Our target is a DUF3304 domain-containing protein from Chromobacterium. The site is built around an exposed beta strand, which offers backbone hydrogen bonds and a row of hydrophobic side chains, with positively charged residues nearby.

Here is the target sequence: MWLTVCAGLAACQTPESAKRKLVSATFVNVDPSSQVRFASFDGNSVCSSSGDTCSVWLPEQWQPGRRAIVKWTQDPSPERNADGSKRPPYGPGGTTTRELDHWRDMHDNNRVLLALNVEVPRYASPYDLELVFLPCKRVAVLIDAADIRRVMGNLPGGQEYEAEIRRRLGAAGDCQPPRVGE

And here is the starting design, a 66-residue minibinder: MTKREKQVQELKDFAKKEFGVNLVFPNPEENWEFIIEVPPTKTNEEDFSELDIEVRKAVDEKIKKL

Backbone model:
Amino acid sequence: MWLTVCAGLAACQTPESAKRKLVSATFVNVDPSSQVRFASFDGNSVCSSSGDTCSVWLPEQWQPGRRAIVKWTQDPSPERNADGSKRPPYGPGGTTTRELDHWRDMHDNNRVLLALNVEVPRYASPYDLELVFLPCKRVAVLIDAADIRRVMGNLPGGQEYEAEIRRRLGAAGDCQPPRVGE
Amino acid sequence: MTKREKQVQELKDFAKKEFGVNLVFPNPEENWEFIIEVPPTKTNEEDFSELDIEVRKAVDEKIKKL
């Protein structure tokens, strides 16, 4: 709670008007073992790349050591409920069924809430805010146009794009816990 | 266990005992960055934000003493 503001704003150490740029804020999940529903960056909503449009104000000047809080809601077991039941198939033509509806209602209670403190990556100027959710609960934050182009540009179509993003971010490895000698 | 592995486990045990949350360390060999993960229970975003602040403060203090 830092909203305790001095009366003489020009003389206080409160944030001065810094030049900021409004950028699009989107996320993509490339962790095949989980699904991400909601995300935020420093309390600002970040929208799925296939959903609504979200925006966030970022400083025009990158500041070394600046950190942000990424929060998201994850479904860590998209194909199973807590009682072990598997997701029922869709009905004919991809329609829903009573069984699938009931399973999904029970499944909404399986969400996991996560929060991660990250260092804001270097940027020459803010282009977009892209959050990439990776296996092992890792998160990549992309802001600079060069980084976004490197990771998100010229992707293969279909189901191969997620694997390519993982490869570009060095996240194709396993999720083993830390240990000595393995 | 290595010293680092014992320290990580101690932090996880502390957070679980004191706050009921799981800590995940994505890169435990390189740094002390951690994720606060709430078990699959009914928790709204406002309650999670307050919990995140409390947990992060307490865990960061323990990390400073390592």

The binder lays its second strand alongside the target's, pairing with the backbone of target L113 and A115, while its second helix reaches target K71 and N117. Each trial makes one mutation in the best design so far, which I call the incumbent. All the structures and binding changes come from computation, and none from laboratory measurement.

We begin in the binder's first helix with E5→R. The glutamate only grazes target R179 and V180. Predicted affinity is essentially unchanged, and the starting design stays. The arginine rests against target R179 and hydrogen-bonds to its backbone. A bond to a loop at the rim may be worth little, or it may be offset by bringing two positive charges together.

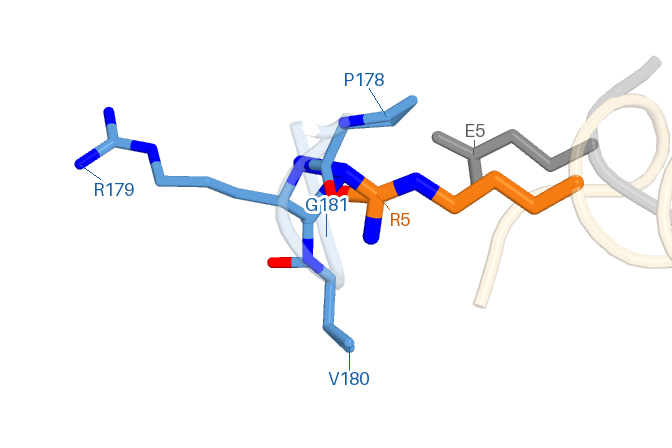
Binder E5→R is shown near target P178, R179 and V180, with the old side chain in gray, the new one in orange and target residues in blue. Dashes in these pictures mark polar contacts in a single prediction; only those that persist from model to model count as bonds in the text.

Trial two is K42→I, at a binder loop lysine that makes no lasting contact with the target. The mutation is computed to be unfavorable. There is no reliable bound structure, so contacts cannot tell us why. Perhaps a branched, hydrophobic side chain suits this loop less well than a flexible, charged one.

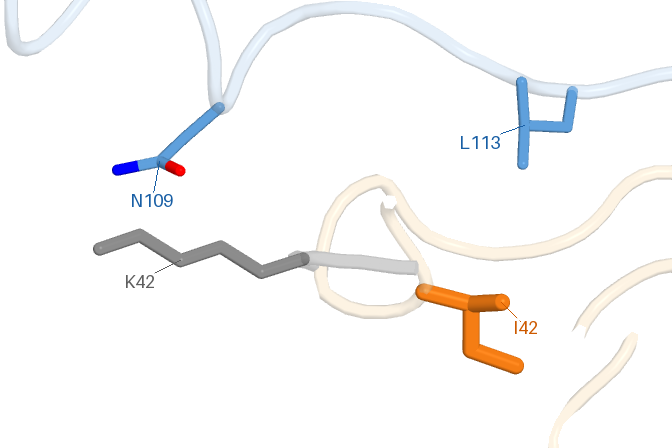
Binder K42→I appears with target N109 and L113.

Next comes P39→D, at the end of the binder's second strand, where the proline just brushes target R111. The modelled interaction gets weaker, and the binder's placement becomes uncertain. Proline restricts its own backbone, so it may help set the shape of this segment even while touching very little.

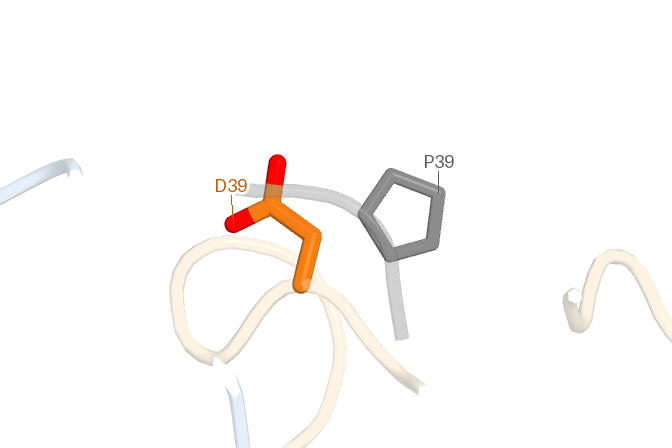
Binder P39→D is shown with no target residue near enough to draw.

In trial four we have I35→W. This isoleucine, on the binder's second strand, nestles among target W72, L114, L116 and K137. Predicted affinity decreases sharply. No dependable complex emerges, but the likely problem is size: the surroundings are largely hydrophobic, and yet may have no room for an indole ring while the strands stay paired.

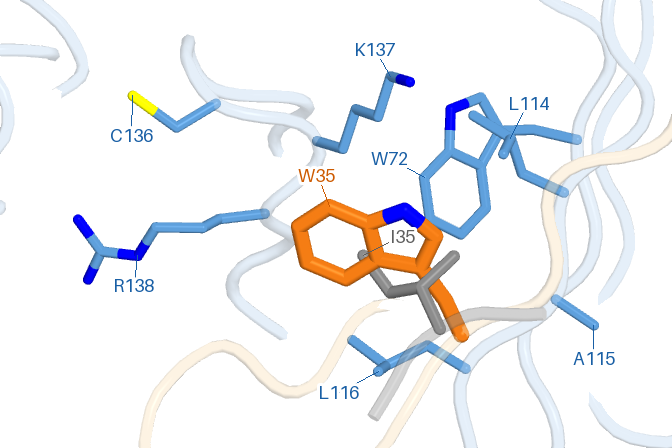
Binder I35→W is drawn among target W72, L114, L116 and K137.

Trial five, I35→E, replaces the same isoleucine in the same cluster of target side chains. This design is predicted to bind far worse, again without a trustworthy pose. Glutamate could in principle pair with target K137, but stripping water from its charge beside a tryptophan and two leucines probably costs too much.

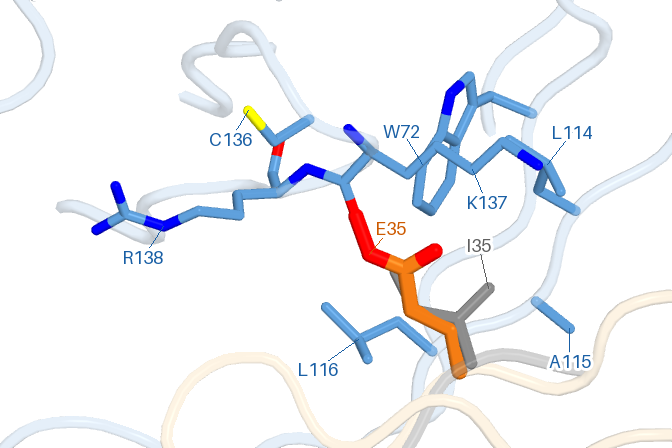
Target W72, L114, L116 and K137 accompany binder I35→E.

Now to the binder's second helix, and F48→L. The phenylalanine lies across target K71, L113, L114 and A115. The modelled interaction gets weaker. Leucine still meets target K71, L113 and A115 but no longer reaches L114, which suggests that the broad aromatic ring covers this surface more fully.

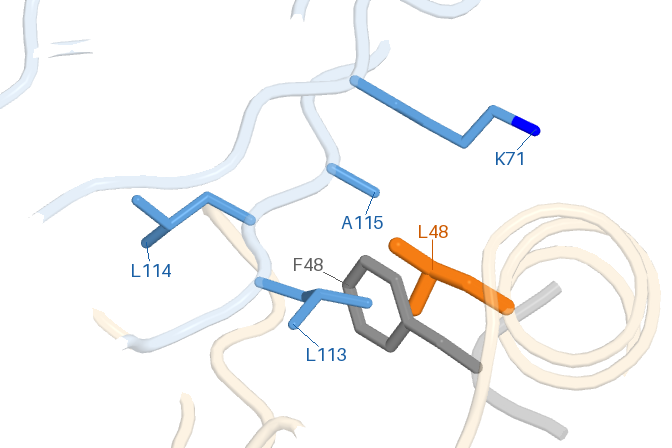
Binder F48→L is shown with target K71, L113, L114 and A115.

Trial seven is W32→F, in the loop before the binder's second strand, where the tryptophan has no consistent partner on the target. The mutation is computed to be about neutral. Phenylalanine finds no partner either, so the choice between these rings seems to matter little. Our incumbent is still the starting design.

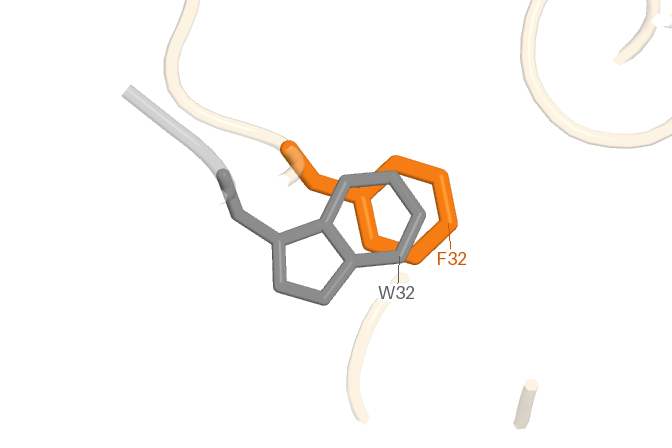
Binder W32→F appears without target residues, none being close enough.

Trial eight, I36→V, takes us back to the binder's second strand, at an isoleucine whose backbone hydrogen-bonds to that of target A115. Predicted affinity increases greatly, and this design becomes the incumbent. Valine makes the same backbone bond, so the contacts do not explain the gain. Both residues are beta-branched and suit a strand; being one carbon smaller may let valine fit better within the binder and help the strand settle against the target.

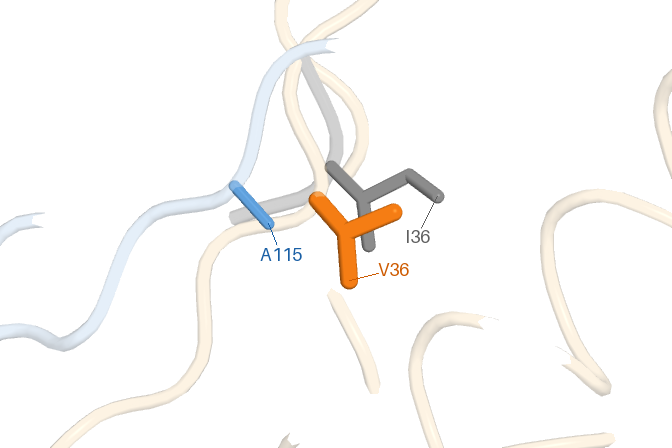
Binder I36→V is drawn beside target A115.

With V36→Q, we replace that new valine, whose contact is its backbone bond to target A115. The result is computed to be strongly unfavorable, and valine stays. The glutamine variant cannot be placed reliably on the target. Its side chain is longer, polar and without a beta branch, so I infer that this position prefers something compact and hydrophobic.

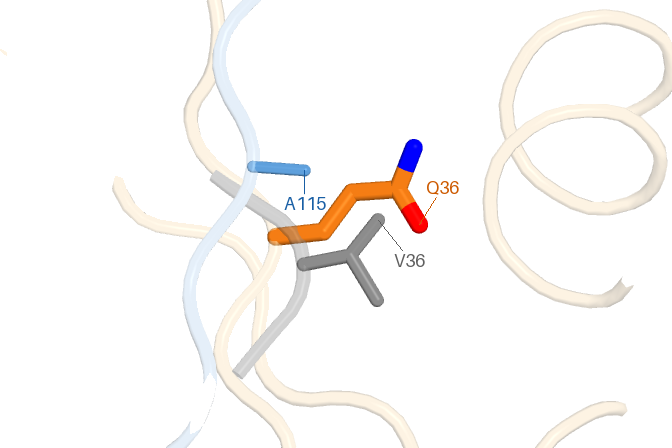
Target A115 is shown next to binder V36→Q.

One step along the binder strand is E37→I. The glutamate lies against target V112 and L114 and forms a salt bridge with target K137. The modelled interaction gets much weaker. Isoleucine touches the same residues, but the salt bridge is gone, and binder V24 also loses its contact with target K137. The charge pair probably both attracts and positions that lysine, which hydrophobic contact alone does not make up for.

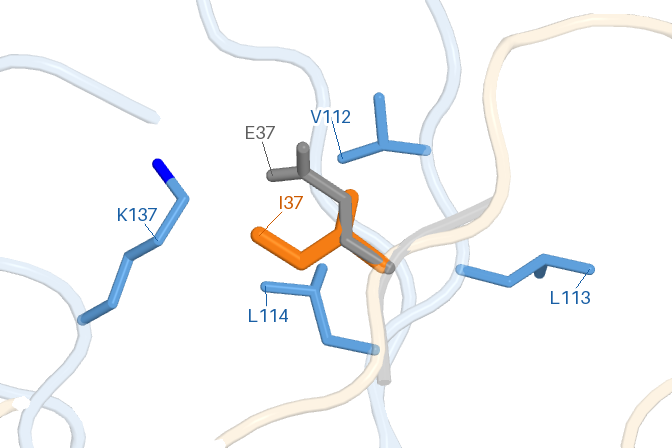
Binder E37→I appears with target V112, L114 and K137.

Trial eleven is V38→I, at a binder strand valine that pairs backbone to backbone with target L113. The variant is predicted to bind worse than the incumbent. That hydrogen bond survives, leaving no explanation in the contacts. As at binder position 36, isoleucine may be a little too large for the available space.

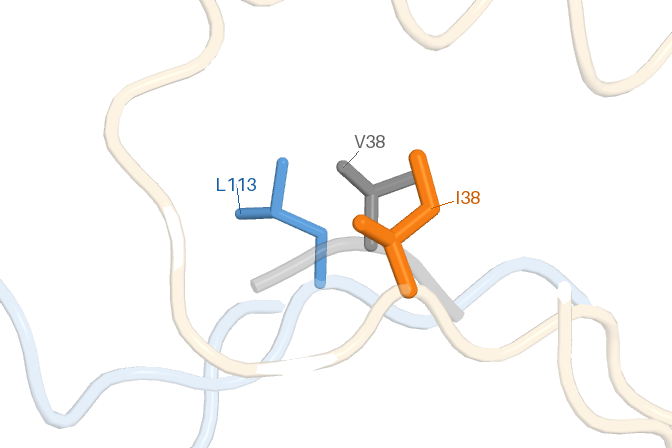
Binder V38→I is shown beside target L113.

V38→F changes the same valine, again starting from its backbone bond to target L113. Predicted affinity decreases steeply. Phenylalanine keeps the bond and adds contacts with target L113 and A115, but binder F48 loses its hold on target K71, L114 and A115. The two rings apparently compete for one surface. Notice that a mutation can gain contacts of its own while costing another residue more.

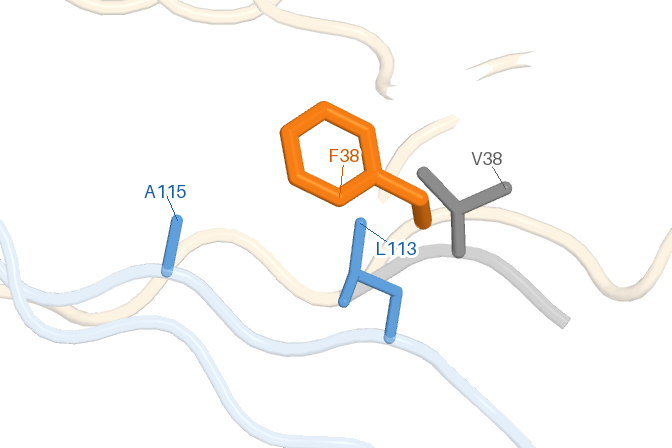
Binder V38→F is drawn with target L113 and A115.

Trial thirteen is I35→V, returning to the binder isoleucine that sits among target W72, L114, L116 and K137. The mutation is computed to be favorable, and it joins V36 in the incumbent. Valine keeps all those neighbors, and binder P26 now meets target K137. A smaller hydrophobic side chain may let the binder sit closer, which would also fit the results for bulky tryptophan and charged glutamate.

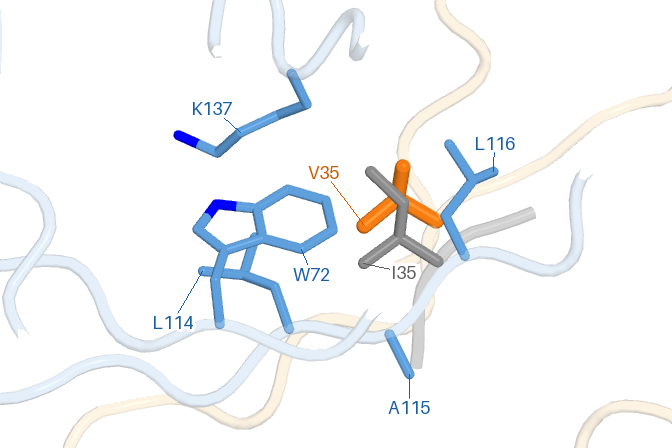
Binder I35→V is shown among target W72, L114, L116 and K137.

In the binder loop just past the strand, we come to P40→V. In the incumbent, this proline touches target N110 and V112. The modelled interaction gets stronger, so V40 is carried forward too. Valine contacts target N109, R111, V112 and L113 and makes a backbone hydrogen bond with R111, while binder T41 comes to rest on target N109. Unlike proline, valine has a backbone NH and readily adopts an extended shape, so it probably lets the strand pairing run further.

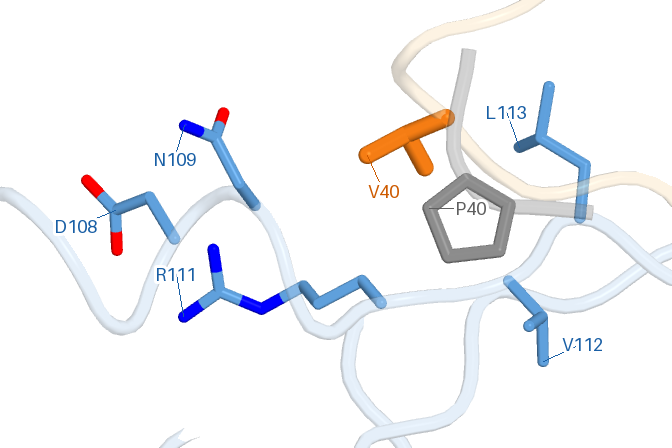
Binder P40→V appears with target N109, R111, V112 and L113, with the old binder laid onto the new pose.

Trial fifteen, T41→S, alters that binder loop threonine resting on target N109. Predicted affinity holds about level, and the incumbent keeps its threonine. Serine only skims N109, suggesting that the contact afforded by threonine's extra methyl group contributes little.

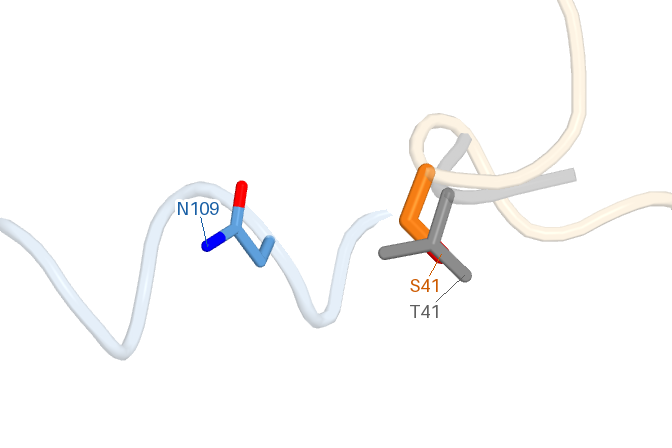
Binder T41→S is drawn beside target N109.

Trial sixteen is V35→E. In the current incumbent, this strand valine sits against target W72, L114 and L116. The variant is predicted to bind much worse. Glutamate touches target W72, L116 and K137, but forms no salt bridge and loses L114; further along, binder V40 loses target N109. As in the earlier glutamate trial, an uncompensated charge in a hydrophobic patch is the likely cause.

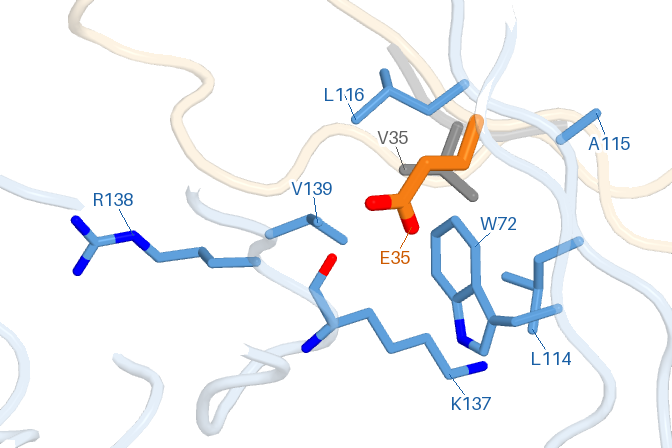
Binder V35→E is shown with target W72, L114, L116 and K137.

The best design overall therefore carries I35→V, I36→V and P40→V. It is predicted to bind far better than the start, and its interface is modelled with confidence.

Here is its sequence: MTKREKQVQELKDFAKKEFGVNLVFPNPEENWEFVVEVPVTKTNEEDFSELDIEVRKAVDEKIKKL

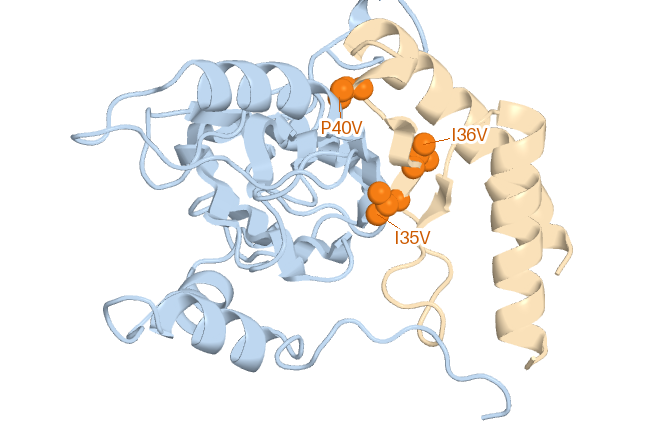
The whole final complex shows the target in pale blue and the binder in pale orange, with side chains that differ from the start as orange spheres.

So what does this target want from a binder? The predictions favor a strand and adjoining loop that pair with the backbone of target A115, L113 and R111, through binder positions 36, 38 and 40 respectively. Compact, beta-branched valine does best among the residues tried at each, and also at binder position 35, against target W72, L114 and L116. They favor glutamate at binder position 37, for its salt bridge with target K137, and phenylalanine over leucine at position 48. In the final model, the binder's second helix adds polar support, with E45 and S49 engaging target K71 and R56 bonding to the backbone of target A115, although no trial tests these.

The predictions disfavor bulk or negative charge at binder position 35, longer side chains at 36 and 38, and loss of the charge pair at 37. They also prefer binder P39 to aspartate and K42 to isoleucine, though neither makes much contact, while the swaps tried at binder positions 5, 32 and 41 matter little. Above all, they favor extended backbone pairing, lined with hydrophobic side chains small enough to leave their neighbors room.